An exposed leucine, on a helix next to two acidic residues, marks the site that a 90-residue minibinder covers on its target, a histidine kinase from Gammaproteobacteria. The sequence shown may be only one domain of that protein.

Target sequence: MIIKPNPKQILLVDDDELFLKILTQYLDEAQYSYIACKDSQLAQNYLLQDPDKFFVVLSDRVMPKLHGLQLLTQMKRNALEIPLVLFSGEASKEERCEAIAQGVYDFFYKPISKELLFALLKKIKKQLL

Starting binder sequence: MLSNKEKANELAERLVEAYLSGDPSKIGEAFQAVLKEALKDPEVGEGIQERIKEIGYANPKDLPKIYKAYQDIKFIRRNREKLKKKLAKN

Predicted complex (target, then binder):
């Protein structure tokens, strides 16, 4: 009997429509599966209801309703060990260092290059095996 | 005579073209023009942002460079009141 689990997905969380377009174009090219959310509360609901579906969360740092670090806090409270990567158009060195210290897997300034995005995703998939 | 929409479109296209050219001088000049008009009239600022978004969707190969123009107008609009006060002092 061959049991082939569905590949785990990427959860994209950002209300920046154009940055989501950049990311989804890259992910489509590399044939990654993803769910894109513009609403951070909806993203939290996905994570709480079906956490095993995702291998990484790619999230904006600053969002309406729920910021990326608040999302990380909620994931920790619910014992979700999914890596969270933050993206920001603007952040101080101190803000970046604080995010890493709080347990963000990695931090990038927008926009990210295709090469860096693919390297990041490959690294995370290897570490989850 | 240019309507607010026509003015916004022209400024958006100028900023995008500047970023596509990669010329720092053209980028600087286009940014200053956008800054001036977006601070003067929020409806022009909104129009600039919407037009850049349209250009980005229509031009996927150039989207990373177009995104830089989009970040500029978002920054100006988010900081409009602070920027107006800072420029009035000087």
């Amino acid at each position: 009997m061959i049991i082939k689990p569905n590949p785990k997905q990427i959860l994209l969380v950002d209300d920046d429509e154009l940055f989501l377009k950049i990311l989804t174009q890259y992910l489509d090219e590399a044939q990654y599966s993803y769910i894109a959310c513009k609403d951070s509360q909806l993203a939290q609901n996905y994570l709480l209801q079906d956490p095993d579906k995702f291998f990484v969360v790619l999230s904006d740092r600053v969002m309406p309703k729920l910021h990326g670090l608040q999302l990380l806090t909620q994931m920790k409270r619910n014992a979700l060990e999914i890596p969270l990567v933050l993206f920001s158009g603007e952040a101080s060195k101190e803000e970046r260092c604080e995010a890493i210290a709080q347990g963000v897997y990695d931090f990038f300034y927008k926009p990210i290059s295709k090469e860096l995005l693919f390297a990041l995703l490959k690294k995370i998939k290897k570490q989850l095996l | 005579m240019l309507s607010n929409k026509e003015k916004a479109n022209e400024l958006a296209e100028r900023l995008v073209e500047a970023y596509l050219s990669g010329d720092p001088s053209k980028i600087g000049e286009a940014f200053q023009a956008v800054l001036k008009e977006a601070l003067k009239d929020p409806e022009v600022g909104e129009g600039i942002q919407e037009r850049i978004k349209e250009i980005g969707y229509a031009n996927p190969k150039d989207l990373p460079k177009i995104y830089k123009a989009y970040q500029d107008i978002k920054f100006i609009r988010r900081n409009r009141e602070k920027l107006k006060k800072k420029l009035a002092k000087n």

All structures and outcomes here are computed predictions, and none has been confirmed by experiment.

That leucine, target Leu18, lies against the binder's third and fourth helices. From helix 3, binder Lys53 touches it and forms a salt bridge with target Glu17, while binder Tyr57 covers target Leu18 and Lys21. From helix 4, binder Leu63, Tyr67 and Tyr70 gather around the same leucine, and binder Lys74 pairs with target Asp16. Each trial starts from the best design so far and is compared with it.

Trial 1 makes Tyr57Glu, and the ranking stays about the same. The tyrosine's packing against target Leu18 and Lys21 is lost, and the new carboxylate sits near the like charge of target Glu17. Both changes look unfavorable, so the contacts do not explain the neutral result. Tyr57 is retained.

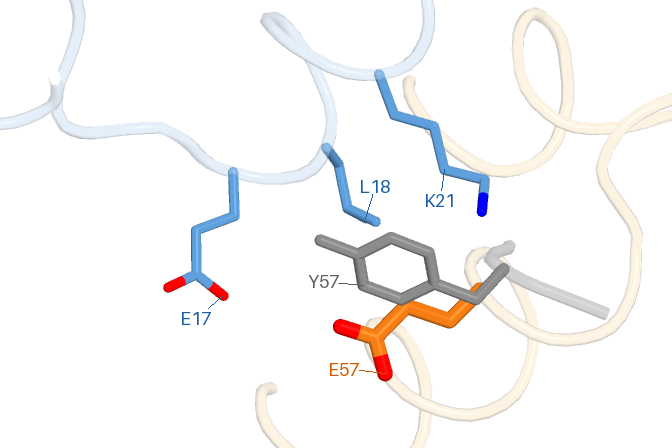
Tyr57Glu beside target Glu17, Leu18 and Lys21, with the old side chain in gray, the new one in orange and the target's residues in blue. Dashes in these pictures mark polar contacts in a single prediction; the discussion ignores those that don't recur across predictions.

Trial 2, Tyr70Lys + Gln71Glu, ranks far lower. Before these helix 4 edits, Tyr70 rests on target Leu18 and Gln71 only grazes target Gly89, Lys110 and Pro111. Afterwards, the binder cannot be placed reliably. Removing an aromatic cover from the leucine or adding an acid near an acidic surface could each be responsible, and both edits are discarded.

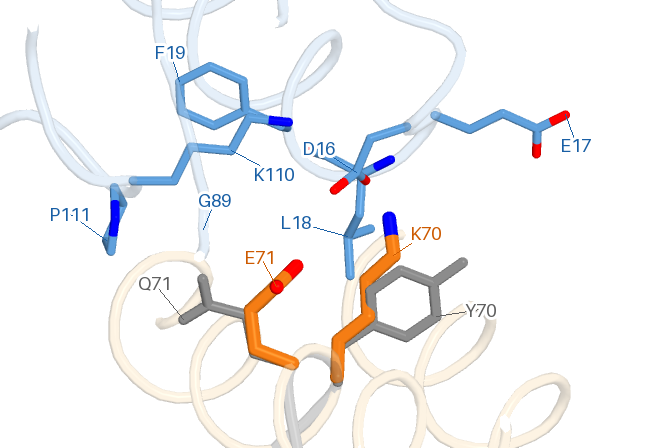
Tyr70Lys + Gln71Glu laid onto the earlier design's pose, with target residues including Asp16, Leu18, Gly89 and Lys110.

Trial 3 introduces Glu46Asp, with no real change in rank. This helix 3 position makes no lasting contact with the target as either residue, so shortening the side chain while keeping its charge probably goes unnoticed at the interface. The edit is not adopted.

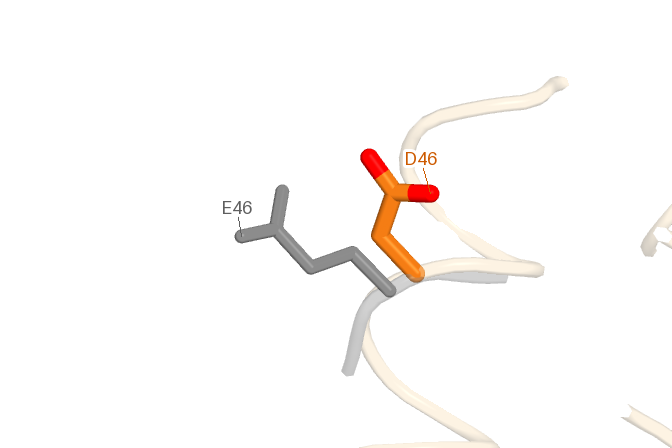
Glu46Asp, with no target residue near enough to be drawn.

With Tyr57Met in trial 4, the modelled interaction gets stronger. Methionine lies against target Leu18 and Lys21, just as tyrosine does. Since the partners are unchanged, the gain may come from fit: a flexible, nonpolar chain can follow a leucine and the hydrocarbon stem of a lysine more closely than a rigid ring. Met57 is carried forward.

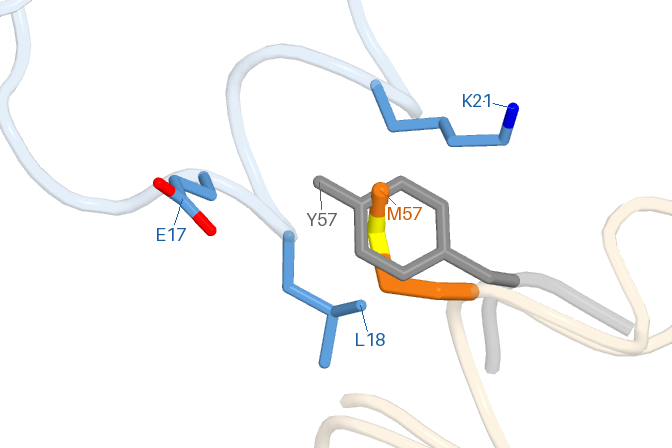
Tyr57Met next to target Glu17, Leu18 and Lys21.

Trial 5 combines Met57Tyr + Pro64Leu and ranks much lower. Met57 had covered target Leu18 and Lys21, and Pro64, in helix 4, had brushed target Ile22 and Tyr26, but the variant has no dependable placement. The first edit merely restores the starting tyrosine, which is compatible with a defined interface, so suspicion falls on Leu64. No contacts are available to show why, and neither edit is kept.

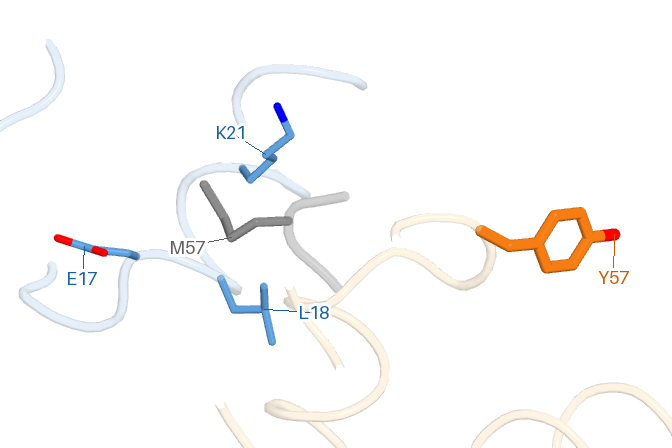
Met57Tyr laid onto the earlier design's pose, near target Glu17, Leu18 and Lys21.

In trial 6, Tyr67Trp weakens the modelled interaction. Tyr67 occupies the middle of the site, hydrogen bonding to target Asp16 and packing against it as well as Leu18, Phe19, Ile22, Lys110 and Pro111. Tryptophan keeps all of this except the packing on Asp16. Further along the helix, however, binder Gln71 loses a hydrogen bond to the backbone of target Lys110, and binder Arg78 loses a salt bridge with target Glu90. The larger ring may nudge helix 4 out of position, and Tyr67 stays.

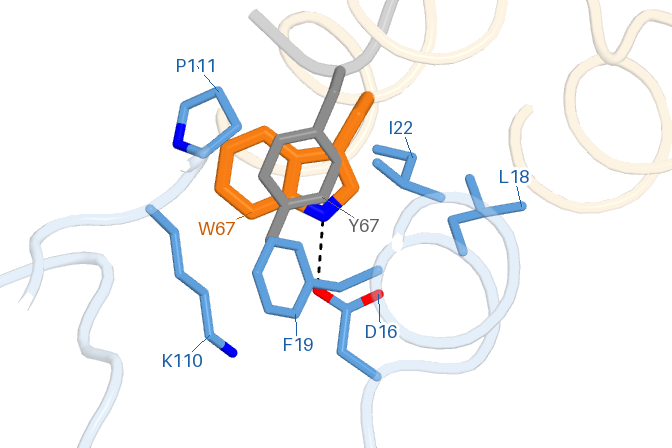
Tyr67Trp among target Asp16, Leu18, Phe19, Ile22, Lys110 and Pro111.

Trial 7, Lys5Glu + Glu37Met, leaves the ranking essentially level. The positions lie in helices 1 and 2, and neither engages the target steadily before or after the change. Altering these charges away from the interface appears to matter little, and the pair is dropped.

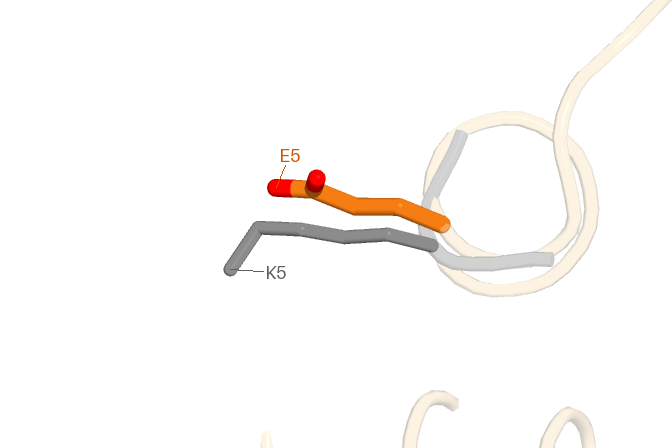
Lys5Glu, with no target residue within drawing distance.

Trial 8 makes Arg78Pro, and the design ranks far lower. The arginine had formed a salt bridge with target Glu90, whereas the proline variant has no reliable predicted arrangement on the target. Proline removes the positive charge and also lacks the backbone amide hydrogen that a helix uses, so it may disturb the end of helix 4. The two effects cannot be separated here, and Arg78 remains.

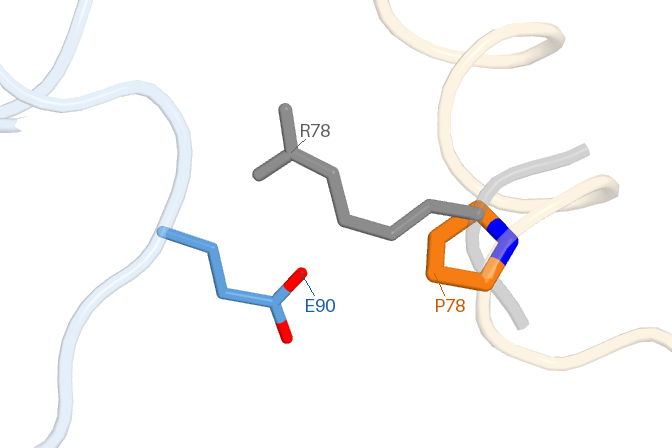
Arg78Pro opposite target Glu90.

Trial 9, Pro64Tyr + Arg80Pro, ranks higher. Where Pro64 only skims target Ile22 and Tyr26, Tyr64 packs against target Pro111, a common pairing of aromatic and proline rings. Position 80, in helix 5, has no steady contact in either form. The new packing is the more visible explanation, but Pro80 could influence the nearby backbone, and neither edit is tested alone. Both enter the best design so far.

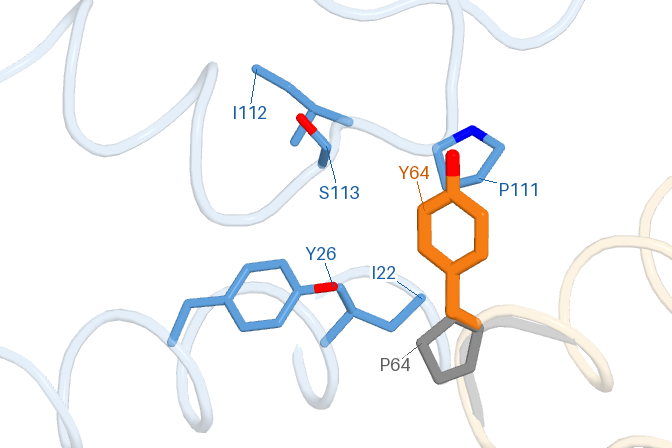
Pro64Tyr with target Ile22, Tyr26, Pro111, Ile112 and Ser113.

Leu63Trp, in trial 10, makes the modelled interaction much weaker. In the best design so far, Leu63 projects from helix 4 onto target Lys21 and Ile22. With tryptophan, the binder's position becomes uncertain, plausibly because the space between the helices cannot take so large a ring. The edit is rejected.

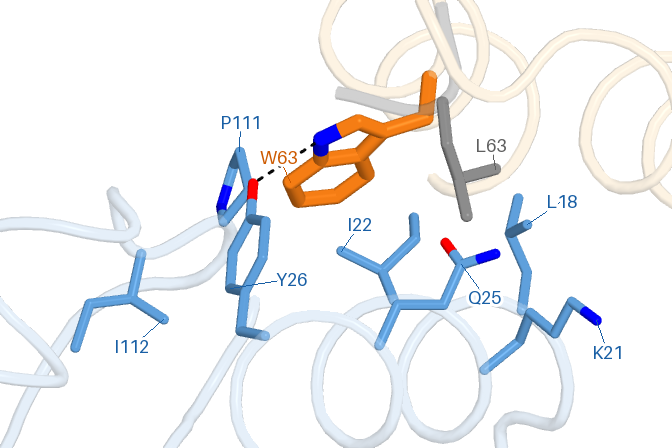
Leu63Trp and surrounding target residues, including Leu18, Lys21, Ile22, Gln25 and Tyr26.

Trial 11 substitutes Leu63Met and ranks lower. Methionine keeps the contacts with target Lys21 and Ile22 and also reaches Leu18, so the contacts alone do not account for the decline. A branched leucine may fill this space more snugly, with less flexibility to give up. The design keeps Leu63.

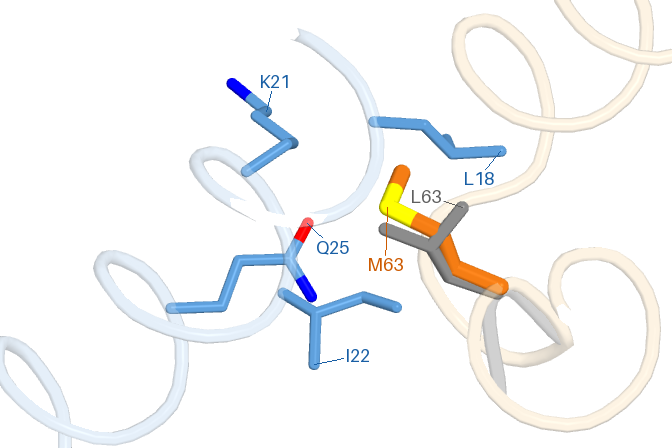
Leu63Met facing target Leu18, Lys21, Ile22 and Gln25.

In trial 12, Lys53Asn brings a large drop in rank. Lysine forms a salt bridge with target Glu17 and lays its long stem against target Leu18, while the shorter, neutral asparagine offers only a hydrogen bond to Glu17. That bond appears to be a poor substitute for charge and reach together, and Lys53 is retained.

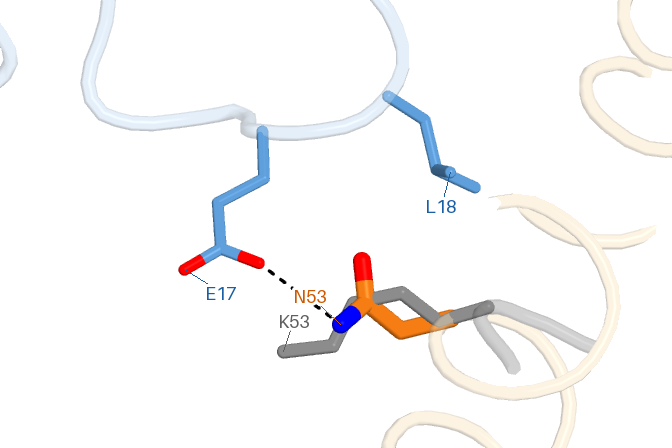
Lys53Asn beside target Glu17 and Leu18.

Trial 13 makes Leu63Val, and the modelled interaction gets weaker. Valine still touches target Ile22 but no longer meets Lys21. It is nonpolar and branched like leucine, but being one carbon smaller it probably leaves a gap against the target helix. It is not kept.

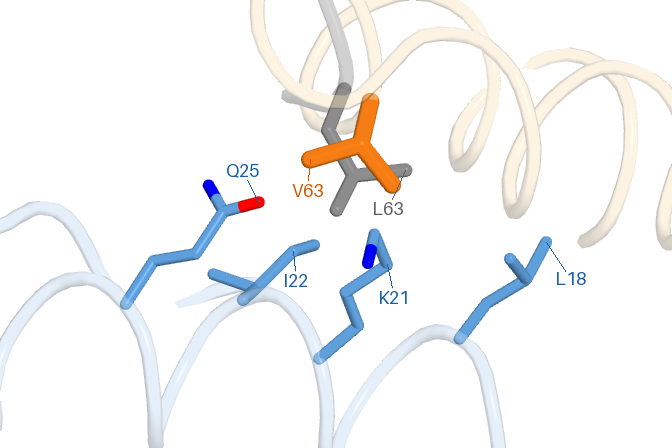
Leu63Val with target Leu18, Lys21, Ile22 and Gln25.

Trial 14, Leu63Tyr, ranks far lower. The leucine's packing on target Lys21 and Ile22 gives way to a complex that cannot be modelled with confidence. Both aromatic replacements thus fare much worse than leucine, and the two aliphatic ones cost less, which suggests a confined space matched to leucine's shape. Leu63 stays.

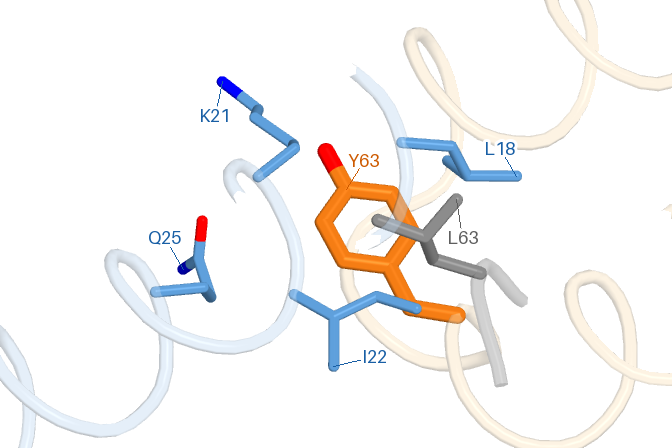
Leu63Tyr near target Leu18, Lys21, Ile22 and Gln25.

In trial 15, Gln71Arg strengthens the modelled interaction. Arginine preserves the glutamine's hydrogen bond to the backbone of target Lys110 and adds packing against target Gly89 and Tyr109. The longer side chain seems to cover more of this surface, and its positive charge may suit a neighborhood that includes target Asp16 and Glu90. Arg71 is carried forward.

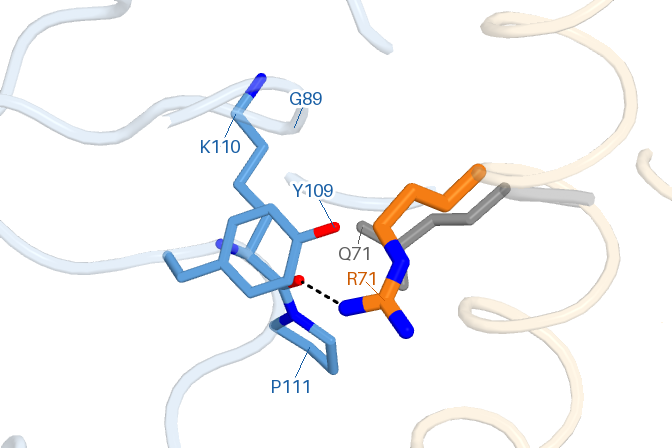
Gln71Arg alongside target Gly89, Tyr109, Lys110 and Pro111.

Trial 16 introduces Asn79Asp and ranks lower. Asn79, in the loop after helix 4, hydrogen bonds to target Glu90, whereas aspartate makes no lasting contact. The two are nearly the same size, so the likely cause is the exchange of a hydrogen bond donor for a charge that glutamate repels. Asn79 remains.

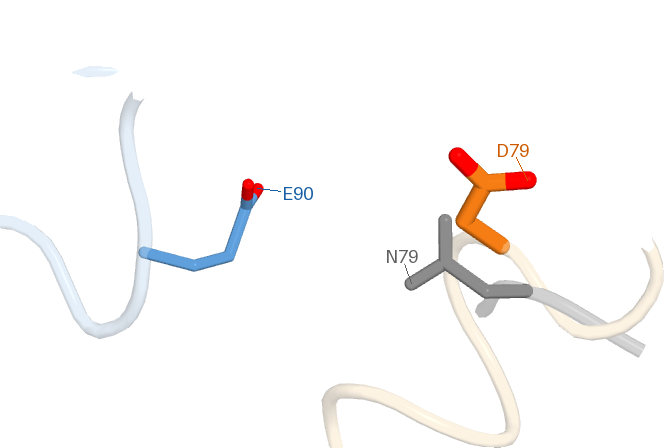
Asn79Asp and target Glu90.

With Glu29Val + Tyr70Arg in trial 17, the modelled interaction gets far weaker. Position 29, in helix 2, has no steady target contact either way. Arg70 keeps the tyrosine's contact with target Leu18 and gains a salt bridge with target Asp16. Elsewhere, binder Tyr67 stops packing on target Asp16, binder Arg71 leaves target Tyr109, and binder Asn79 loses its hydrogen bond to target Glu90. The new bridge may rearrange the interface at its neighbors' expense, although an effect of Val29 on the fold cannot be excluded. Both edits are discarded.

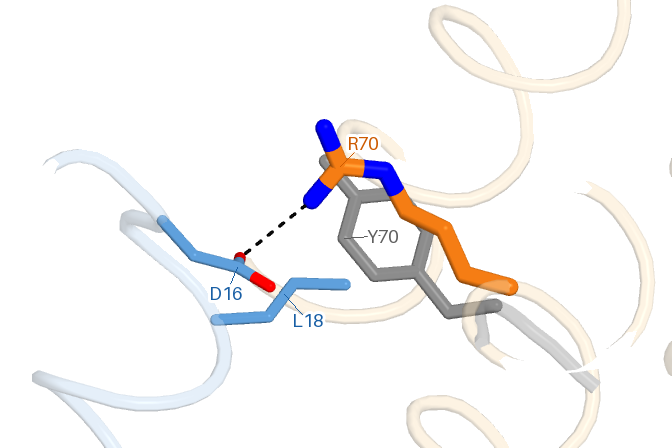
Tyr70Arg next to target Asp16 and Leu18.

Trial 18, Arg71Glu, ranks lower. The packing on target Gly89 and Tyr109 and the hydrogen bond to the Lys110 backbone disappear, and the glutamate lies near target Asp16, where repulsion is expected. Binder Lys53 gains some packing on target Glu17, apparently too little to compensate. Arg71 is retained.

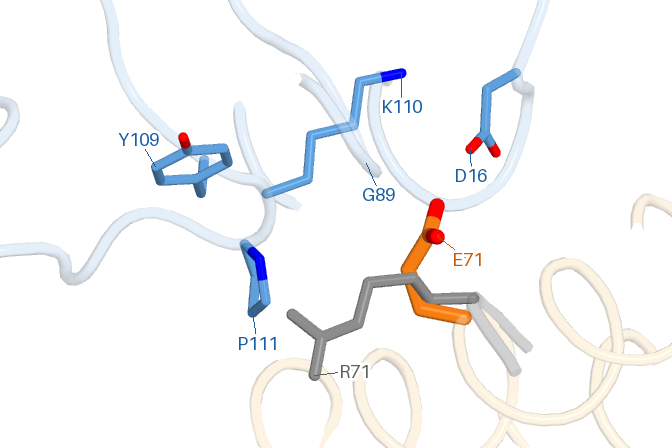
Arg71Glu with target Asp16, Gly89, Tyr109, Lys110 and Pro111.

The best design overall is the one from trial 15, carrying Tyr57Met + Pro64Tyr + Gln71Arg + Arg80Pro. It ranks far higher than the starting design, and its interface is predicted with confidence.

Final binder sequence: MLSNKEKANELAERLVEAYLSGDPSKIGEAFQAVLKEALKDPEVGEGIQERIKEIGMANPKDLYKIYKAYRDIKFIRRNPEKLKKKLAKN

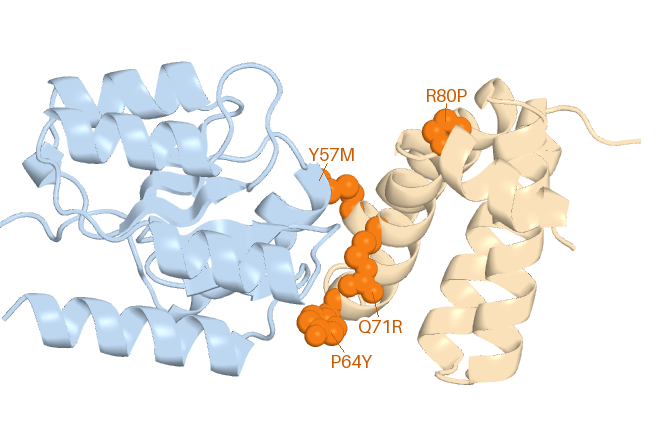
The whole final complex, with the target in pale blue, the binder in pale orange and the side chains that differ from the start as orange spheres.

The predictions favor a binder that fits closely over target Leu18, Lys21 and Ile22. On the binder, this means a flexible methionine at 57, leucine at 63, and a tyrosine at 67 that spans the site while hydrogen bonding to target Asp16. Binder Tyr70 adds cover for target Leu18, and binder Tyr64 extends the interface over target Pro111, Ile112 and Ser113, although the evidence for both comes only from paired edits.

Around this core, the predictions favor positive charges and hydrogen bond donors. Binder Lys53 pairs with target Glu17, binder Arg71 reaches the backbone of target Lys110, and binder Asn79 bonds to target Glu90. Binder Lys74 and Phe75 meet target Asp16 and Glu90 respectively, but neither is tested by an edit. The changes to avoid are acids at binder positions 71 and 79, a short neutral residue at 53, aromatic or smaller residues and even methionine at 63, tryptophan at 67, proline at 78 and probably leucine at 64. Edits at binder positions 5, 37 and 46, away from the site, bring no predicted benefit.